User: The target is small ribosomal subunit protein bS20 from Roseiflexus sp., and the binder is an antibody Fv.

Target sequence: MANTKSAEKRIRANARRALRNKMYRSRVKTAIKKAERAIFAGTPNAELVREAMSLLDRAAVKGIIHKNNAARRKSRLAKKFAKATAASPS

Starting design: VH: QVQLVQSGAEVKKPGASVKVSCKGSGYPFMFYNMHWVRQAPGQRLEWIGEIDADNFKTKYNQKFKGRVTLTVDISASTAYMELSSLRSEDTAVYYCARGALINGVTFFDIWGQGTLVTVSS VL: DVVMTQSPLSLPVTPGEPASISCRSSQSLLNSNGHNKLNWYLQKPGQSPQLLIYGASNRFSGVPDRFSGSGSGTDFTLKISRVEAEDVGVYYCMQSIQTPLTFGQGTKVEIK

Here is the predicted structure of the unmutated complex.
């Protein structure tokens, strides 16, 4: 170990970042699942989709997920939502 | 139920400071930026600044340079705006607003009820 | 700062008639991914502002479809196809392309 104090500081900082990133990823995952469950249940919910889209974009801005990953997930969710609302009987 | 509830009206003298609180409920507080906007009587809405509830980074309108401080208490899900060296022209209703982001567009989807701050001698 | 200019500043209307509000910005609000960073809010008498339109043309949840937004770049329009009594208040456009975020002067819509 070249510098034990410096190595220990880096370990603690990495642990804090990892916990924060896990919290973001978990929240994003939950929001997407809620939106998708409503779609699959035949009751698509625009507010749940918007929440998921917003959390995806926030995670991307924070560098927790890559912009391209966020864009792909947003596109997939938007397509599912559009299909579900276009198929809704009037 | 997502809501923002602000502290009550304040009457202050010039030169004093005021600290307005904004408690968020019904949503994951640390995952959004909190914005502050004011409206003087008969005037347009004016953005004061924003704070990231995750990393506490702030952006301020240069107009308030050195006089405004934004903070958060994550455990209380509460944001604070402190404005110092008050002047009569600071008389306004002060709002907190939750900043949402979609496709790079920031918009305020939830607003507090407003806090009237009156500055008079 | 990006200057936001609304017209008209006062708009008296008869219920059932259309209304149109213009918002112009001193620079383009179009971001690199093709979305306009322009929002519309309504402040009803005695109330906090409420979001109507985000990204120039996207109606927020619960906003009646008589409201529509259009435009791109520097020139934007909010239209109300048939004004109702509940639509009275002050309408503001806001840009989020850069800080400070800035609002237009407001357009007061009232029943004549």
């Amino acid at each position: 170990m070249a510098n034990t104090k410096s190595a220990e500081k880096r370990i603690r900082a990495n642990a804090r970042r990892a916990l924060r990133n896990k919290m973001y990823r978990s929240r994003v995952k939950t929001a997407i699942k809620k939106a998708e469950r409503a779609i699959f249940a035949g009751t698509p919910n625009a507010e749940l989709v918007r929440e998921a889209m917003s959390l995806l974009d926030r995670a991307a801005v924070k560098g927790i997920i890559h912009k391209n990953n966020a864009a792909r997930r947003k596109s997939r969710l938007a397509k599912k939502f559009a299909k579900a609302t276009a198929a809704s009987p009037s | 139920q997502v809501q923002l509830v602000q502290s009550g009206a304040e009457v202050k003298k010039p030169g004093a400071s005021v600290k307005v609180s904004c408690k968020g409920s019904g949503y994951p507080f640390m995952f959004y930026n909190m914005h502050w906007v004011r409206q003087a009587p008969g005037q347009r809405l004016e953005w004061i600044g924003e704070i990231d509830a995750d990393n506490f980074k702030t952006k301020y309108n240069q107009k308030f340079k050195g006089r405004v401080t934004l903070t958060v208490d994550i455990s209380a899900s509460t944001a604070y705006m402190e404005l110092s060296s008050l002047r009569s022209e600071d008389t306004a209703v002060y709002y907190c607003a939750r900043g949402a982001l979609i496709n790079g567009v920031t918009f305020f989807d939830i607003w507090g009820q407003g806090t009237l701050v009156t500055v008079s001698s | 700062d990006v200057v936001m200019t609304q017209s008209p500043l006062s708009l008296p209307v008869t219920p059932g008639e259309p209304a149109s509000i213009s918002c112009r910005s001193s620079q383009s609000l179009l971001n690199s991914n093709g979305h306009n960073k322009l929002n519309w809010y309504l402040q009803k008498p005695g109330q906090s502002p409420q979001l109507l339109i985000y990204g120039a043309s996207n109606r927020f949840s619960g906003v009646p479809d008589r409201f529509s937004g259009s435009g791109s770049g520097t020139d934007f329009t909010l239209k109300i196809s048939r004004v109702e009594a509940e639509d009275v208040g002050v309408y503001y456009c806001m840009q989020s392309i850069q800080t400070p975020l800035t609002f237009g002067q407001g357009t007061k819509v009232e029943i004549k």

What is the site like?

Reply: It is a helical, largely basic surface. Arg20, Arg27, Arg50, Arg58, Lys62 and Lys74 lie among acidic Glu47, Glu51 and Asp57, polar Ser54, and the more hydrophobic Met23, Tyr24, Leu55 and Val61. Every structure and binding effect here is a computed prediction, not a measurement. I label binder residues heavy or light; all others are the target's. Numbering is sequential along each chain.

User: Round one changes heavy methionine 30 to phenylalanine and heavy alanine 100 to methionine. My colleague expects poorer binding. Do you?

Reply: No, predicted binding is comparable, so the starting design remains the incumbent, the best so far. In CDR-H1, heavy Phe30 keeps the methionine's contact with Met23 and adds Arg20 and Tyr24. In CDR-H3, heavy Met100 rests against Ser54, which alanine only grazes. The contacts do not explain why this extra packing brings no gain.

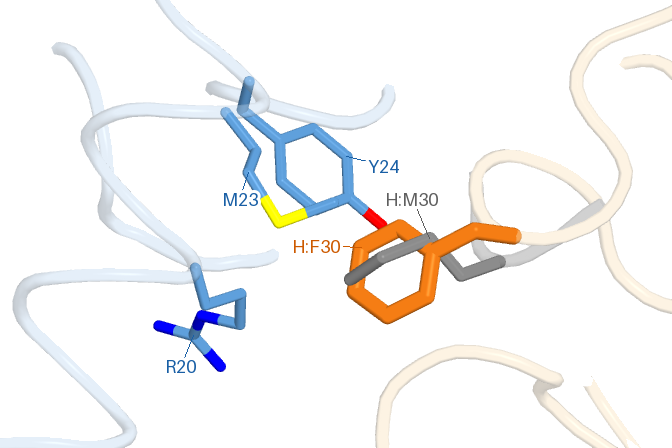
Heavy methionine 30 to phenylalanine, with the old side chain gray, the new one orange, and target Arg20, Met23 and Tyr24 blue. Here and below, any dashes link polar atoms that lie close in one sampled model; a bond that most other predictions lack is treated as absent in the text.

User: Is the binder improved by heavy proline 28 to glutamate with heavy leucine 101 to histidine?

Reply: It appears not; predicted binding is far worse. In the incumbent, heavy Pro28 lies against Arg27, while heavy Leu101 touches Asp57 and hydrogen bonds to Ser54 through its backbone. The variant cannot be placed reliably, so its contacts are unknown, and neither mutation can be singled out.

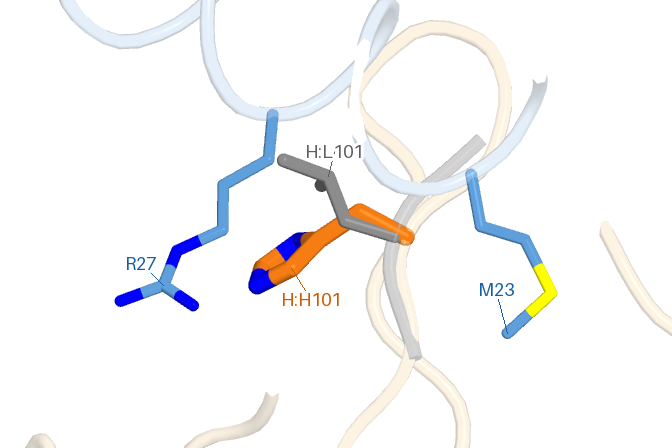
Heavy leucine 101 to histidine, with the old binder overlaid on the new pose and target Met23 and Arg27 drawn.

User: With heavy aspartate 54 to glutamine and light serine 61 to asparagine, is it a weaker or stronger partner?

Reply: Much weaker, by prediction. Heavy Asp54, in CDR-H2, forms salt bridges with Arg20 and Lys62 and a hydrogen bond with Tyr24, whereas light Ser61, in CDR-L2, only brushes Glu47 and Arg50. Again no trustworthy pose emerges. Losing an acid beside basic residues is a plausible cause, though the mutations are not separated.

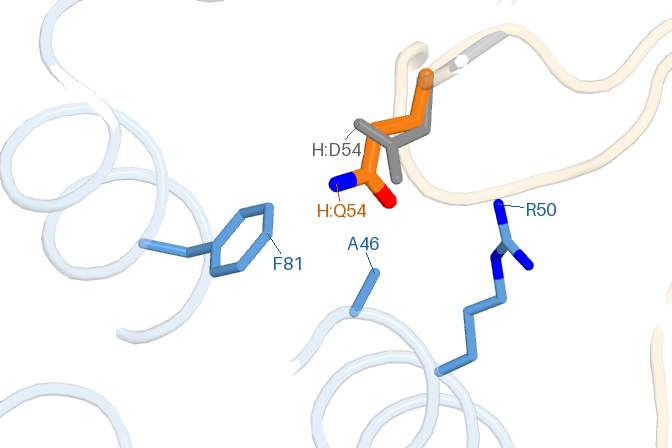
Heavy aspartate 54 to glutamine, with the old binder overlaid on the new pose and target Ala46, Arg50 and Phe81 drawn.

User: Does heavy asparagine 33 to proline, with heavy alanine 100 to methionine, make the association less stable?

Reply: No, the modelled association becomes more stable, and this variant is the new incumbent. Heavy position 33 trades a hydrogen bond to Arg58 for packing against it, and heavy Leu101 now meets that arginine too. Heavy Met100 reaches Arg50 and Ser54, where alanine makes hardly any contact. The closer fit may outweigh the loss of the salt bridge between heavy Asp54 and Arg20.

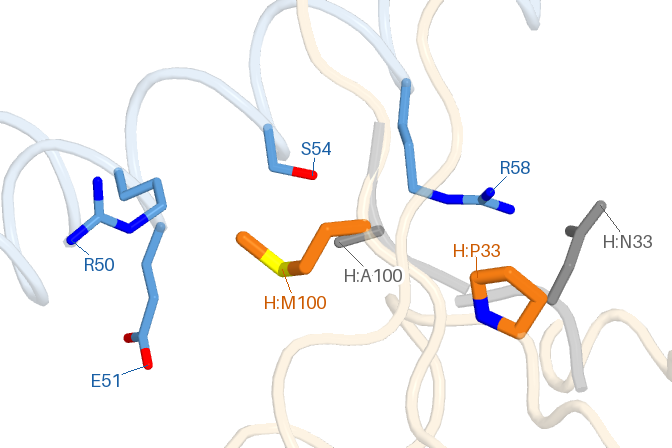
Heavy alanine 100 to methionine and heavy asparagine 33 to proline, with target Arg50, Glu51, Ser54 and Arg58.

User: My colleague thinks heavy methionine 100 to aspartate with heavy leucine 101 to glutamate binds more poorly than that incumbent. Is that true?

Reply: Yes, the prediction agrees. Heavy Asp100 gains a salt bridge to Arg58 and a hydrogen bond to Ser54, and heavy Glu101 keeps the backbone bond. However, these positions stop packing against Arg50, Ser54, Asp57 and Arg58, while heavy Phe31 leaves Leu55 and heavy Pro33 leaves Arg58. Added charge seems a poor substitute for nonpolar contact here.

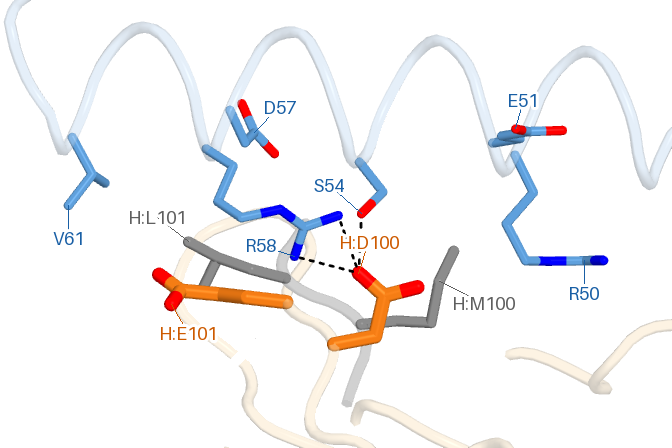
Heavy leucine 101 to glutamate and heavy methionine 100 to aspartate, with target Arg50, Ser54, Asp57 and Arg58.

User: Do heavy tyrosine 32 to histidine and heavy leucine 101 to glycine improve the binder?

Reply: Apparently not; predicted binding is about the same, and the incumbent stays. Heavy His32 hydrogen bonds to Glu51 in place of tyrosine's packing against Leu55. Heavy Gly101 retains the backbone bond to Ser54 but has no side chain for Asp57 and Arg58, and heavy Phe31 loses Met23. The gain and losses may cancel.

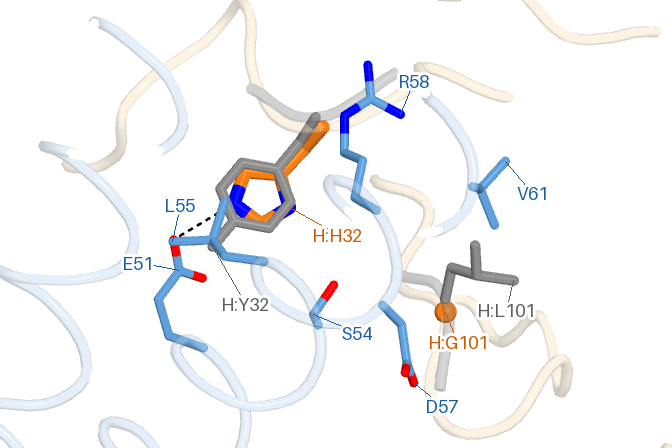
Heavy leucine 101 to glycine and heavy tyrosine 32 to histidine, with target Glu51, Ser54, Leu55, Asp57 and Arg58.

User: Does heavy leucine 101 to threonine with light serine 61 to valine give a weaker or stronger partner?

Reply: A far weaker one, as computed. Heavy Thr101 keeps only the backbone bond to Ser54. Light Val61 touches Glu47 but lacks the hydroxyl of serine, which hydrogen bonds to Arg50 in this incumbent. The backbone of light Arg59 picks up Arg50, yet heavy Ile102 loses both Arg50 and Met53. Since glycine is tolerated at heavy 101 in the previous round, losing leucine's packing alone seems an insufficient explanation.

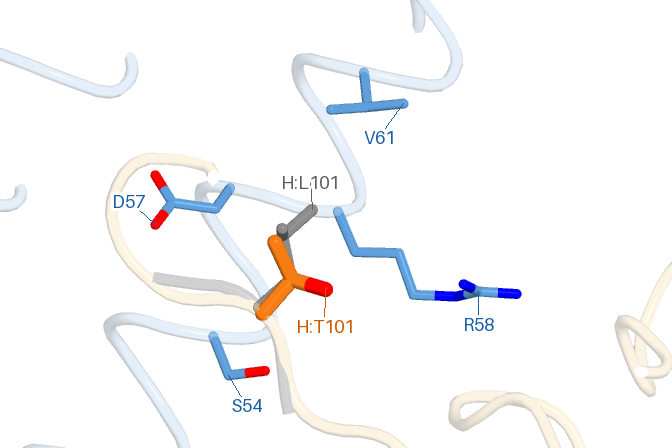
Heavy leucine 101 to threonine, with target Ser54, Asp57, Arg58 and Val61.

User: Is the association less stable with heavy tyrosine 32 to tryptophan and heavy asparagine 103 to lysine?

Reply: Yes, it is predicted to be less stable. Heavy Trp32 keeps Leu55, adds Glu51 and hydrogen bonds to Ser54. Heavy Lys103 retains the backbone bond to Asp57 but loses asparagine's hydrogen bond to Lys74, whose charge it now shares. Elsewhere, heavy Leu101 and heavy Ile102 lose packing, and Arg50 gains a salt bridge with heavy Asp109 but sits near positive heavy Arg98. These costs may exceed the gains.

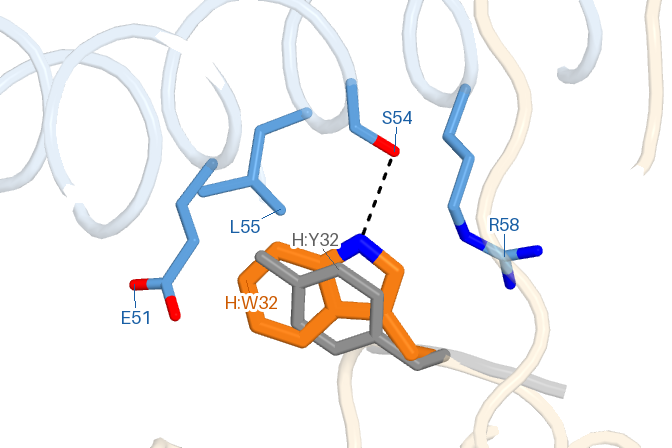
Heavy tyrosine 32 to tryptophan, with target Glu51, Ser54, Leu55 and Arg58.

User: For heavy aspartate 52 to glutamine alone, my colleague expects poorer binding. What is your opinion?

Reply: Predicted binding is indeed poorer. In the incumbent, heavy Asp52 of CDR-H2 forms salt bridges with Arg58 and Lys62. Neutral glutamine makes no lasting contact, and the binder adopts a different pose. This suggests that the negative charge helps hold the antibody in position.

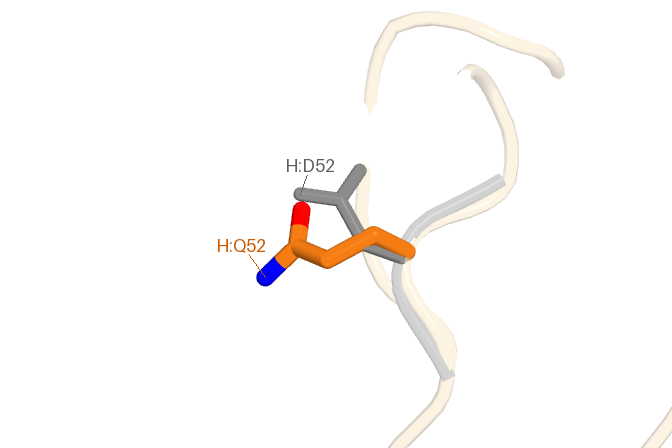
Heavy aspartate 52 to glutamine, with the old binder overlaid on the new pose and no target residue near enough to draw.

User: Is the binder improved by heavy proline 28 to tryptophan, heavy phenylalanine 31 to tryptophan and heavy arginine 98 to histidine?

Reply: It appears not; computed binding worsens greatly. Heavy Trp28 adds Met23 and Tyr24 to proline's contact with Arg27. Heavy Trp31 keeps Tyr24, Leu55 and the backbone bond to Arg58, but exchanges Met23 and Arg27 for packing against Val28, Arg58, Ala59 and Ile64. Heavy position 98 has no consistent contact either way. Heavy Met30 loses Met23, heavy Ile102 loses Met53, and light Ser61 switches from Arg50 to Glu47. The larger rings may disturb the surrounding fit despite touching more residues.

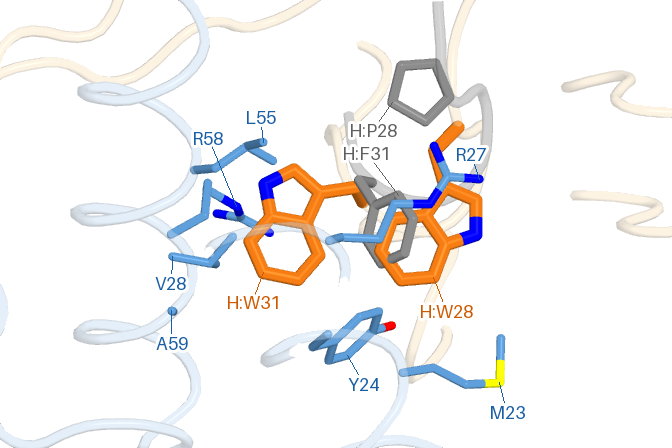
Heavy phenylalanine 31 to tryptophan and heavy proline 28 to tryptophan, with target Met23, Tyr24, Arg27, Leu55 and Arg58.

User: Is it a weaker or stronger partner with heavy proline 33 to alanine and heavy isoleucine 102 to valine?

Reply: Weaker, the prediction suggests. Heavy Ala33 scarcely reaches Arg58, which proline lies against, and heavy Val102 keeps Met53 and Ser54 but loses Arg50. Heavy Leu101 also leaves Arg58, and heavy Phe31 leaves Leu55. Although heavy Met100 gains Glu51, the smaller side chains probably loosen packing around the arginines.

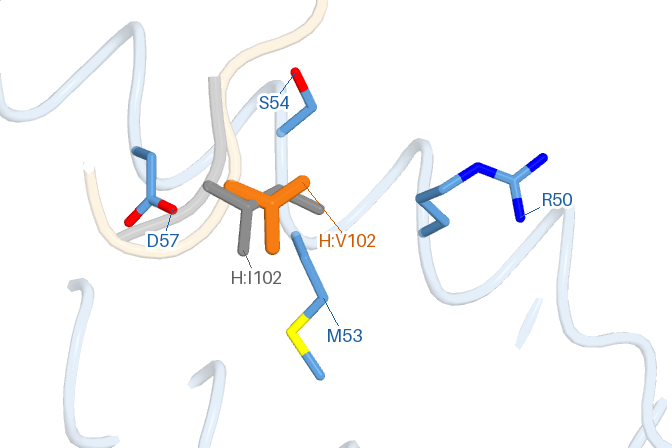
Heavy isoleucine 102 to valine, with target Arg50, Met53, Ser54 and Asp57.

User: Does heavy isoleucine 102 to tryptophan destabilize the association?

Reply: No, modelled stability is about the same, so the incumbent stays. Tryptophan gives up Arg50, Met53 and Ser54 and merely skims Asp57. Other contacts rearrange: heavy Asp54 loses Tyr24 but pairs with Arg58, while heavy Phe31 and heavy Tyr32 gain hydrogen bonds with Tyr24 and Glu51, respectively. These may compensate, so isoleucine's packing does not seem indispensable.

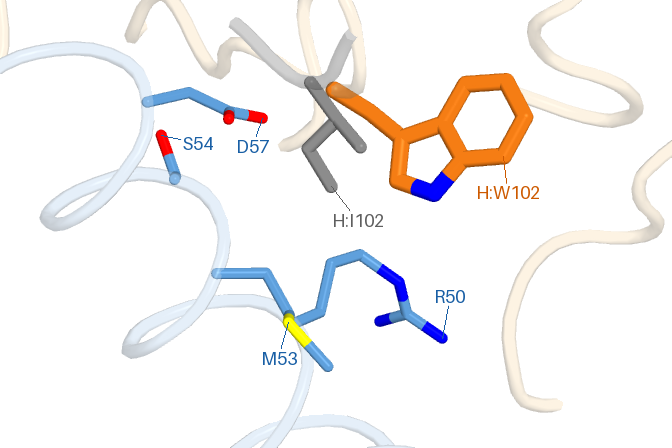
Heavy isoleucine 102 to tryptophan, with target Arg50, Met53, Ser54 and Asp57.

User: Does heavy methionine 30 to phenylalanine on its own bind more poorly, as my colleague thinks?

Reply: No, it is predicted to bind more strongly and becomes the incumbent. The ring spans Arg20, Met23 and Tyr24, where methionine meets only Met23, and that broader cover probably helps, although heavy Ile102 loses Met53. This design differs from the round one variant only by heavy Pro33, which suggests that the proline matters in this combination.

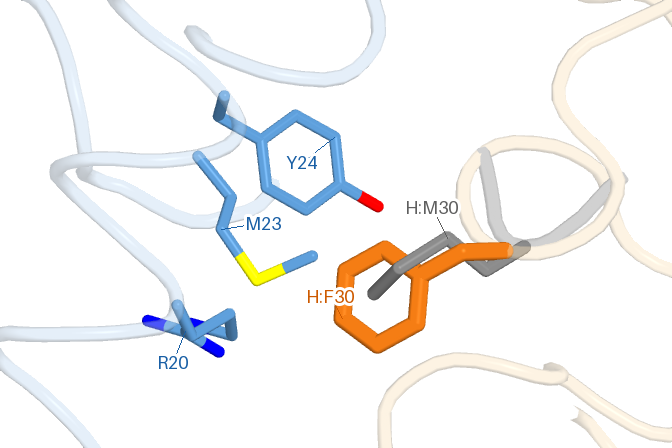
Heavy methionine 30 to phenylalanine, with target Arg20, Met23 and Tyr24.

User: Is this binder improved by heavy proline 28 to glutamine, heavy tyrosine 32 to arginine and light histidine 35 to asparagine?

Reply: It appears so; predicted binding strengthens, and all three mutations are kept. Heavy Arg32 forms a salt bridge with Glu51, replacing tyrosine's hydrogen bond to that residue and its packing against Leu55. Heavy Gln28 has less contact with Arg27 than proline does, and light position 35, in CDR-L1, makes no steady contact before or after. Heavy Asp54 gains packing against Arg20 and a salt bridge with Arg58. The new charge pairs are a plausible reason, but no mutation is isolated.

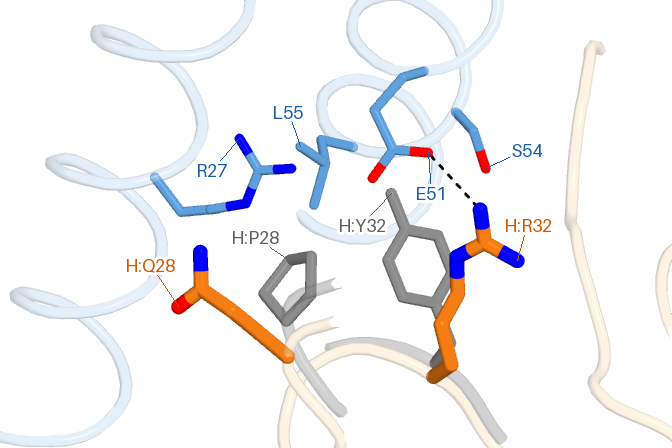
Heavy tyrosine 32 to arginine and heavy proline 28 to glutamine, with target Arg27, Glu51, Ser54 and Leu55.

User: Which design is best overall?

Reply: This last incumbent, which is predicted to bind far better than the start and has a confidently modelled interface. It carries heavy Gln28, Phe30, Arg32, Pro33 and Met100, plus light Asn35.

Final design: VH: QVQLVQSGAEVKKPGASVKVSCKGSGYQFFFRPMHWVRQAPGQRLEWIGEIDADNFKTKYNQKFKGRVTLTVDISASTAYMELSSLRSEDTAVYYCARGMLINGVTFFDIWGQGTLVTVSS VL: DVVMTQSPLSLPVTPGEPASISCRSSQSLLNSNGNNKLNWYLQKPGQSPQLLIYGASNRFSGVPDRFSGSGSGTDFTLKISRVEAEDVGVYYCMQSIQTPLTFGQGTKVEIK

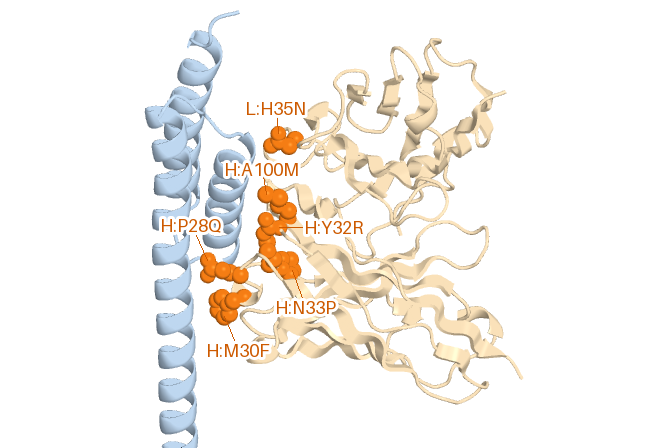
The whole final complex, with the target pale blue, the binder pale orange and side chains that differ from the start as orange spheres.

User: What does this target want from a binder?

Reply: The predictions favor an interface carried mostly by the heavy chain. Phenylalanines at heavy 30 and 31 cover the patch around Met23 and Tyr24. Aspartates at heavy 52 and 54 pair with Arg58 and Lys62, and arginine at heavy 32 complements Glu51. Heavy Pro33 fits against Arg58, nonpolar side chains at heavy 100 to 102 line the helix around Ser54, and heavy Asn103 hydrogen bonds to Asp57 and Lys74. Light Phe60 and light Ser61 offer a ring and a hydroxyl near Arg50.

They disfavor removing the acid at heavy 52. With less certainty, because the mutations come in combinations, they also disfavor neutralizing heavy 54, acids at heavy 100 and 101, tryptophans at heavy 28 and 31, lysine at heavy 103, replacing light Ser61, and shrinking heavy 33 and 102 together. Even on this basic surface, the predictions favor well-placed charges and a close fit over simply adding acid or bulk.